Scientist: How does a small helical binder hold a surface where greasy and aromatic side chains lie among polar and charged ones? That is the problem posed by this site on a DinB family protein from Xanthocytophaga.

The target is MYTFSEIKIALSESLAKIEQFIQTVSPTILHAKPTVKWSIAEELFHLISSDMGSAQAFCQSVARLRETKHILRNYNEIVAEYREKYATGGIVIPTHLVPDEETHNRQQMQFLDDFSRAASALQQSLSTWTEDILDLFTVWKHPLLGPVTAREMLFFTIFHNRHHLASMQAKQTYLENNAKM

The starting minibinder is RRLSRFEFIIEFFQLFFQFQNEFDDKGITQEDENELFKEVRKLYKKGKVSNPTEIFELFLSKI

In silico complex, binder last:
Amino acid sequence: MYTFSEIKIALSESLAKIEQFIQTVSPTILHAKPTVKWSIAEELFHLISSDMGSAQAFCQSVARLRETKHILRNYNEIVAEYREKYATGGIVIPTHLVPDEETHNRQQMQFLDDFSRAASALQQSLSTWTEDILDLFTVWKHPLLGPVTAREMLFFTIFHNRHHLASMQAKQTYLENNAKM
Amino acid sequence: RRLSRFEFIIEFFQLFFQFQNEFDDKGITQEDENELFKEVRKLYKKGKVSNPTEIFELFLSKI
């Protein structure tokens, strides 16, 4: 089980790695579409929007939250449940997480600015939370995971950052290797 | 004045989390929430609304 201090370190590391990726990704591959999958730019929009949503979930007043009733899940359990449910398919992606036309016109530095704002908001949103309340309240009824506590939401946010960074890096490697041909 | 894309997204999430318990109590499904989100985004793109509050209040008045 990760402490709140360890979670904040892991979150900060996950955000810093994405920021570094955005700073170094080639502008020539940013909007390339490898197949039927999202471009790196489209994936960045999805990730930025998701991290903004996480920040707003943590900005809720504790007085408005309901006490959690489910059995608490550790990081590995959250990851395993997400992957299992994602693999079953048929999930309707929330519209606010789907890339839009503005995504296709944004440049690398605009994505960096957008992500830096989301990351700052997310880290600042944790200032009112403490170790002793992380497991007491449900912050969101997640479409795949069901009700999540603040700790579980943090685990999901860290995993989601890591997952999409790996996905974007794989796209970058694929696109760079094909350009060499 | 009209909200920027990120101001709109932030305000949308604030309203969503403000009303999520009411949605749950009234039996609003994820599919119903997604239809709300599509309408909000559609009207924003058309310039019919300047922020998501206008749509959320209308949707809530119907349930």

Colleague: All the structures and binding effects here are computed, not measured. The binder's first helix lays F6, F13 and F17 along a target helix bearing M52 and Q56, while its D24 and D25 pair with the target's K141 and R66. Its second helix meets the target around T95 and H96.

Scientist: The opening round changes the binder by I9→P/F37→M. What happens?

Colleague: Predicted affinity is about the same, so the starting design remains the current lead. In the first helix, I9 rests on the target's F45; in the second, F37 rests on its H96. Neither replacement keeps a lasting contact, which suggests these contacts contribute little here.

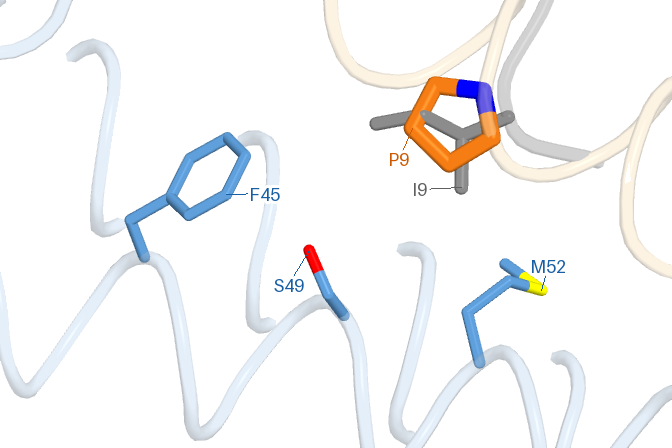
I9→P near target F45, S49 and M52, with the old side chain gray, the new one orange and target residues blue. Dashes in these pictures mark polar contacts in a single prediction; the text goes by what most predictions agree on, which may be fewer bonds.

Scientist: What about F17→N/D24→T?

Colleague: Predicted binding hardly moves. F17 covers the target's Q56, A57, Q60 and W140, which the smaller asparagine only grazes, and T24 loses the salt bridge to target K141. A new bridge from binder E7 to target R117 may compensate.

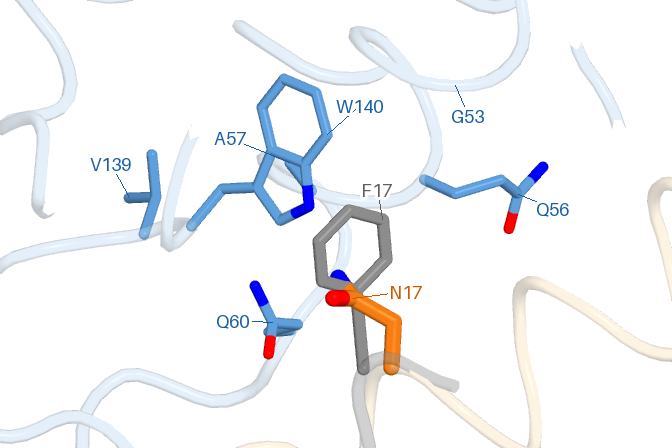
F17→N beside target Q56, A57, Q60 and W140.

Scientist: And F13→D/F16→D/N34→D?

Colleague: That is predicted to bind far more weakly, with no reliable placement on the target. In the current lead, F13 lies against target M52, G53, Q56 and H96, F16 against W140, and N34 against V92. Burying carboxylates there would probably be costly, since they must shed water, but no single replacement can be blamed.

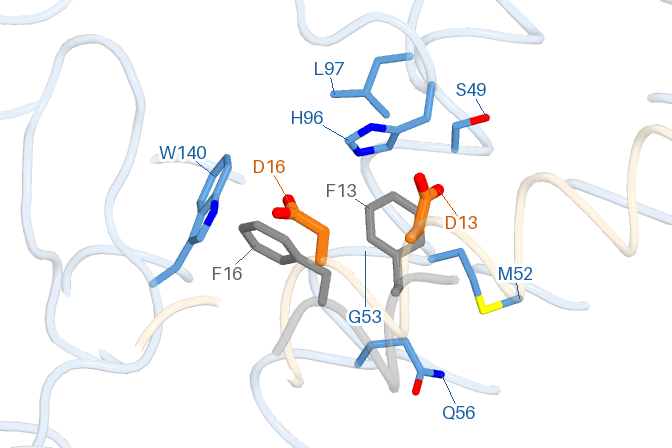
F13→D/F16→D with target M52, Q56, H96 and W140.

Scientist: How does F6→I/F17→A/N21→A fare?

Colleague: Predicted affinity is much lower, and the binding arrangement is uncertain. The original side chains touch separate parts of the target: F6 meets I48, M52 and D114, F17 the patch by W140, and N21 meets R66. Trimming them together may remove too much support along the first helix.

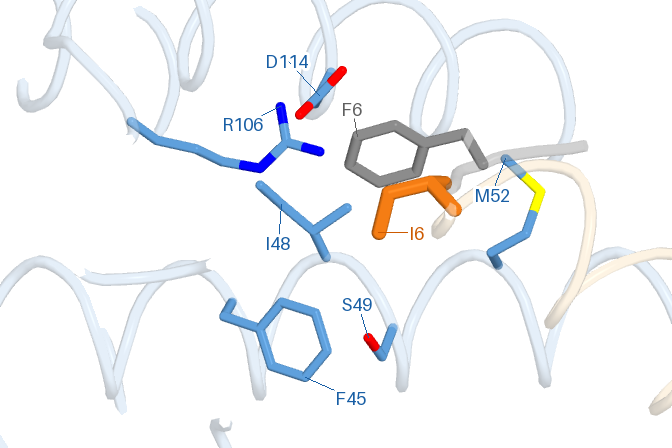
F6→I near target I48, M52 and D114.

Scientist: Next is R5→V/F17→R.

Colleague: It is predicted to bind about as tightly as the current lead. V5 gives up the salt bridge to target E102 and the contact with F45, but also removes a positive charge near target R106. R17 touches the same residues as the phenylalanine, so arginine's long carbon chain can apparently stand in for the ring.

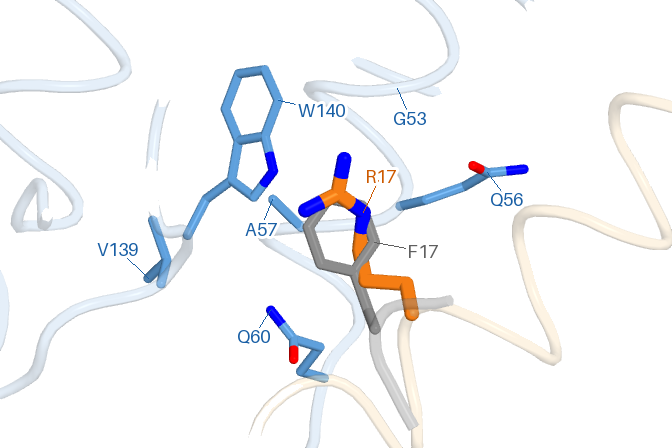
F17→R beside target Q56, A57, Q60 and W140.

Scientist: What comes of Q18→W/N21→Y/N34→W?

Colleague: Predicted affinity is essentially unchanged. W18 and W34 keep their predecessors' contacts with target R64 and V92. Y21 adds contact with target L65 and hydrogen bonds to the backbone of R66 and T138, while binder I9 slips off target F45. The extra aromatic bulk brings no evident net gain.

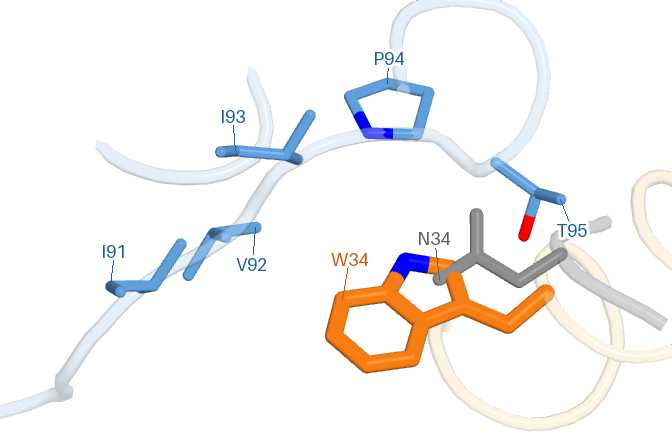
N34→W near target V92, P94 and T95.

Scientist: And F6→T/F19→Y?

Colleague: The prediction stays about level. T6 leaves the target's I48 and M52 and only brushes D114, while position 19 makes no consistent target contact either way. Binder Q20 gains a hydrogen bond to the backbone of target K141. The ring at 6 seems dispensable in this setting.

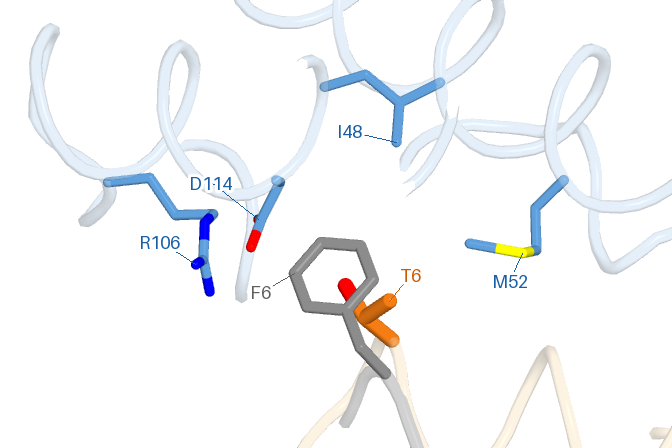
F6→T near target I48, M52 and D114.

Scientist: What does F17→Q/D25→S/N34→M do?

Colleague: The variant is predicted to bind much more weakly and has no trustworthy docked position. It removes the ring by target W140 and the charge that pairs with R66, and alters the side chain against V92. Asparagine and arginine are tolerated at 17, so polarity there is not a sufficient explanation; the combined losses may be.

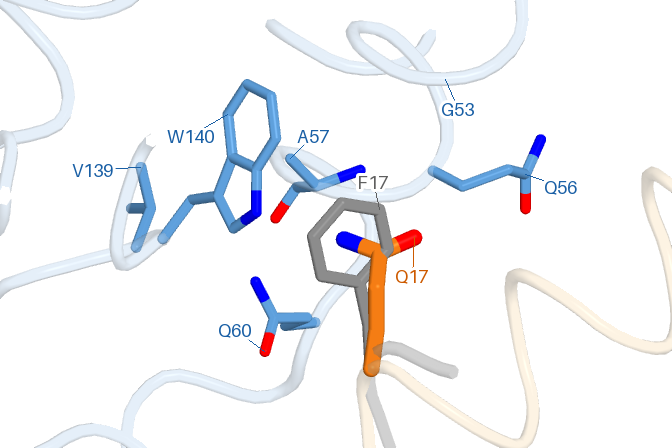
F17→Q, with the variant laid onto the earlier design's pose, near target Q56, Q60 and W140.

Scientist: Now R5→Q/Q14→K?

Colleague: Predicted affinity is higher, and this becomes the current lead. R5 pairs with target E102 but sits near the like-charged R106; neutral Q5 instead hydrogen-bonds to D100. K14 still leans on target Q56 but loses the hydrogen bond. Easing repulsion while keeping a polar contact may help, though the earlier valine variant shows no gain from neutralizing position 5, and K14 could contribute.

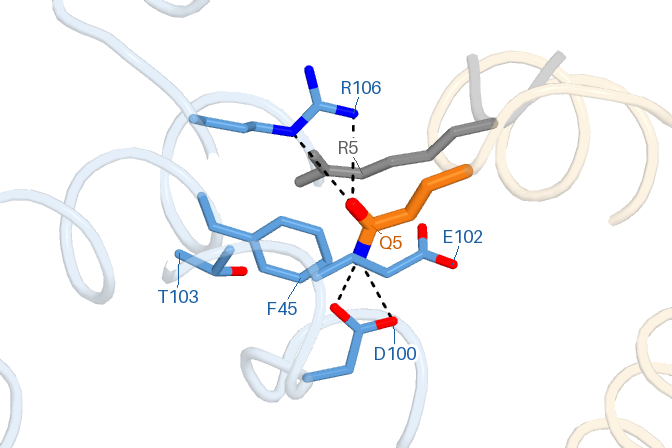
R5→Q among target D100, E102 and R106.

Scientist: With those carried forward, what about F13→N/E33→L/Y44→W?

Colleague: This is predicted to bind more tightly and takes over as the current lead. Where F13 simply rests against the target, N13 hydrogen-bonds to Q56 and H96, plausibly suiting those polar groups better. In the second helix, W44 reaches target E102, which the tyrosine does not, and position 33 stays off the interface. Any of these could share the credit.

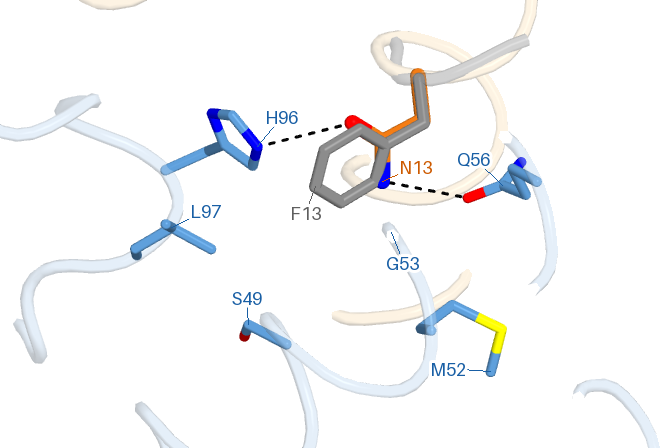
F13→N beside target G53, Q56 and H96.

Scientist: Then I9→Y/I10→D/N13→H?

Colleague: Predicted affinity is higher again, and all three are kept. Y9 retains isoleucine's contacts with target F45 and H96, and its hydroxyl bonds to D100. D10 gives up contact with target M52 and hydrogen-bonds to Q56. H13 trades asparagine's hydrogen bonds for ones to the side chain and backbone of target S49, while fitting against M52, G53, Q56 and H96. Rings bearing polar atoms seem suited to this mixed surface.

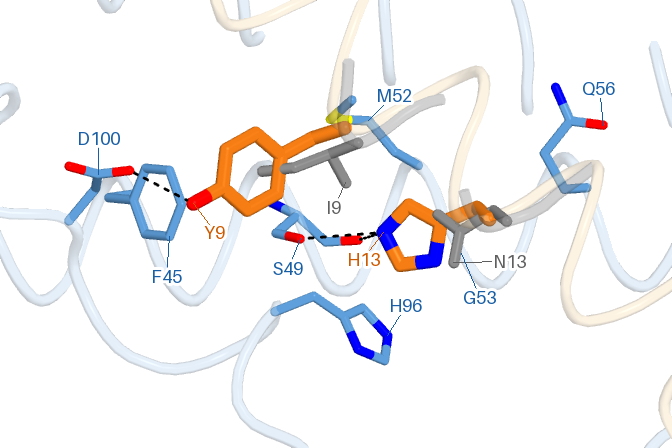
N13→H/I9→Y with target F45, S49, M52, H96 and D100.

Scientist: What of N51→E/P52→F, in the binder's third helix?

Colleague: The design is predicted to bind more tightly, making it the current lead. Neither position holds the target before or after. Elsewhere, binder Q5 gains a hydrogen bond to target T103 and F6 regains I48, while Q20 loses its bond to target Q60. The effect may be indirect; the contacts do not explain it.

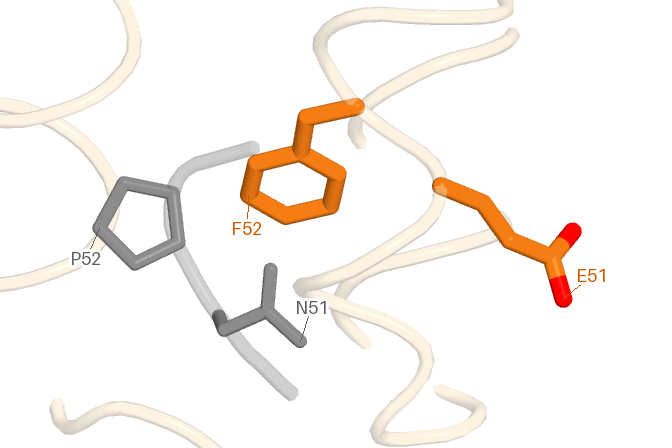
N51→E/P52→F, with the old binder laid onto the new pose and no target residue close enough to draw.

Scientist: How about E7→L/K14→E/E31→D?

Colleague: There is no real change in predicted affinity, so these are not kept. Position 7 still skims target R117, 14 still touches Q56, and 31 still touches V92. Even reversing the charge at 14 is tolerated, suggesting that its contact does not depend on charge.

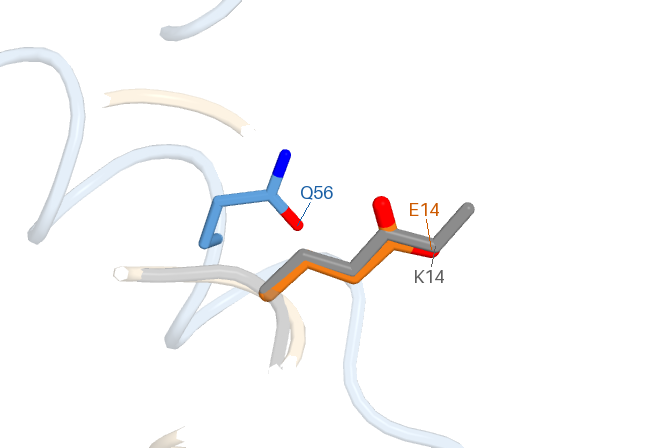
K14→E beside target Q56.

Scientist: And F6→H/F37→L?

Colleague: Predicted affinity is lower. H6 keeps target M52, D114 and R117 but loses the nonpolar I48 and A118, while L37 still meets T95 and H96. Binder D24 also loses its bridges to target R66 and K141. Poorer hydrophobic fit at 6 may matter, but threonine's tolerance in the starting design makes that depend on context.

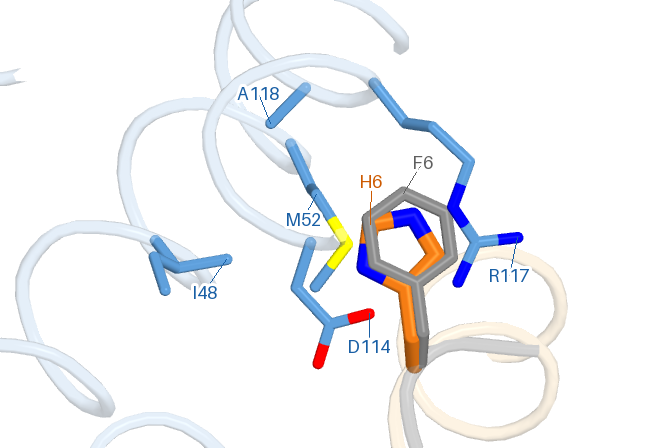
F6→H among target I48, M52, D114, R117 and A118.

Scientist: What happens with F37→S/W44→K?

Colleague: It is predicted to bind more weakly than the current lead. S37 keeps target T95 but no longer reaches H96. K44 replaces tryptophan's contact with target E102 by salt bridges to D100 and E102, while binder K45 loses its own bridge to E102. Exposed charge pairs may not repay the lost aromatic surface.

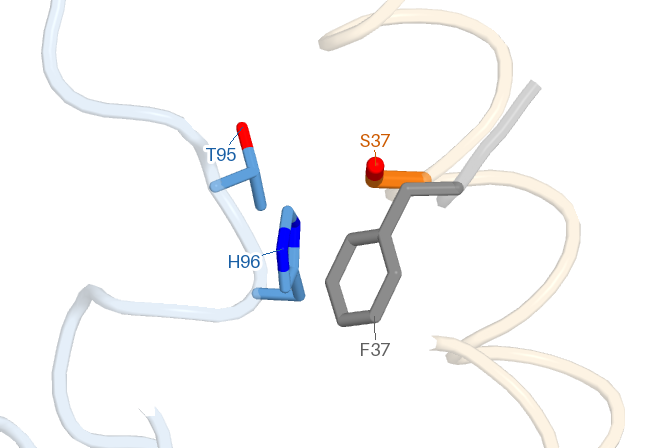
F37→S near target T95 and H96.

Scientist: What about E7→F/Q20→L/F37→N?

Colleague: Predicted affinity is far lower, with no dependable model of the complex. In the current lead, Q20 lies against target W140 and hydrogen-bonds to the backbone of V139 and K141, which a leucine side chain cannot do. F37's ring against target T95 and H96 also goes, while E7 has only a glancing contact with R117 to lose. Their separate effects are unresolved.

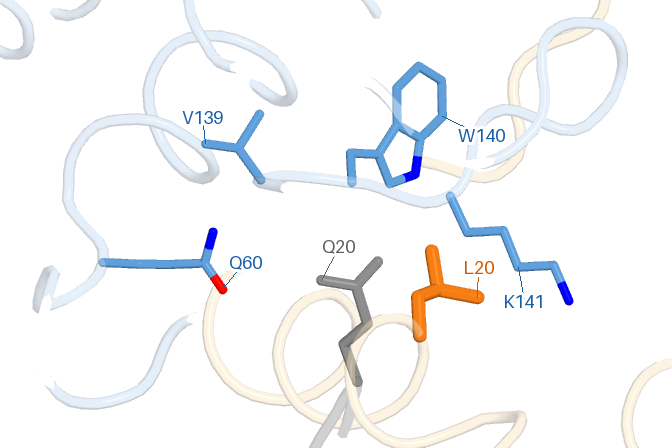
Q20→L near target V139, W140 and K141.

Scientist: And F17→L/Q20→M?

Colleague: This is predicted to bind far more weakly, and the modelled binder shifts to a different site. L17 and M20 leave the W140 region for target residues including H163 and A166. Losing the broad contact at 17 together with the amide at 20 may leave that part of the helix unanchored.

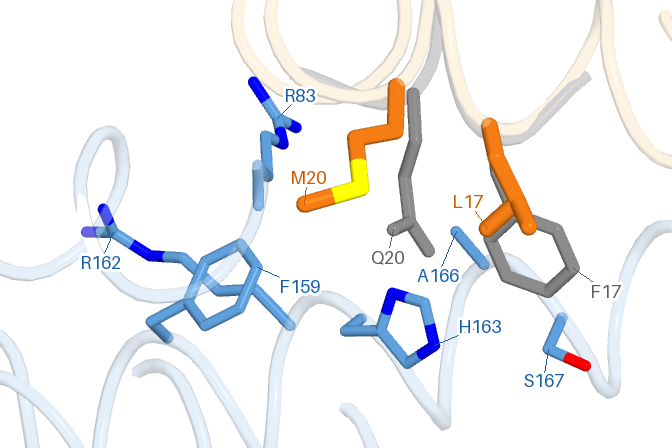
F17→L/Q20→M, with the old binder laid onto the new pose, near target F159, R162, H163 and A166.

Scientist: Which design comes out best overall?

Colleague: The one carrying R5→Q/I9→Y/I10→D/F13→H/Q14→K/E33→L/Y44→W/N51→E/P52→F. Its predicted affinity is much higher than the starting design's, and its interface is modelled with confidence.

Its sequence is RRLSQFEFYDEFHKLFFQFQNEFDDKGITQEDLNELFKEVRKLWKKGKVSEFTEIFELFLSKI

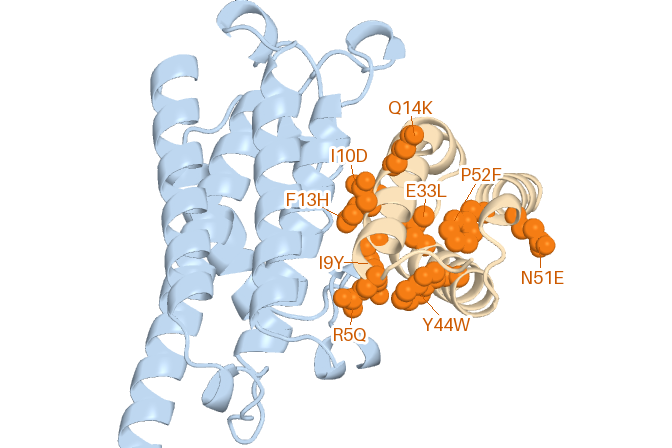
The final complex, with the target pale blue, the binder pale orange and side chains that differ from the start as orange spheres.

Scientist: So what does this target want from a binder?

Colleague: The predictions favor a first helix that combines close packing with hydrogen bonding. That means a neutral polar side chain at 5 for target D100 and T103, tyrosine at 9 between F45 and D100, a hydrogen-bond acceptor at 10 for Q56, and histidine at 13 reaching S49. Phenylalanines at 6, 16 and 17 cover the target's patches around I48 and W140, although 6 and 17 accept some alternatives in the starting design. An amide at 20 meets the target's strand backbone, and acids at 24 and 25 face its K141 and R66. On the second helix, the predictions favor aromatics at 37 and 44, against target H96 and E102.

They disfavor loading 13, 16 and 34 with acids together, stripping several anchors at once, and combinations that make 20 hydrophobic. Since every round changes several residues, these preferences are inferences from combinations.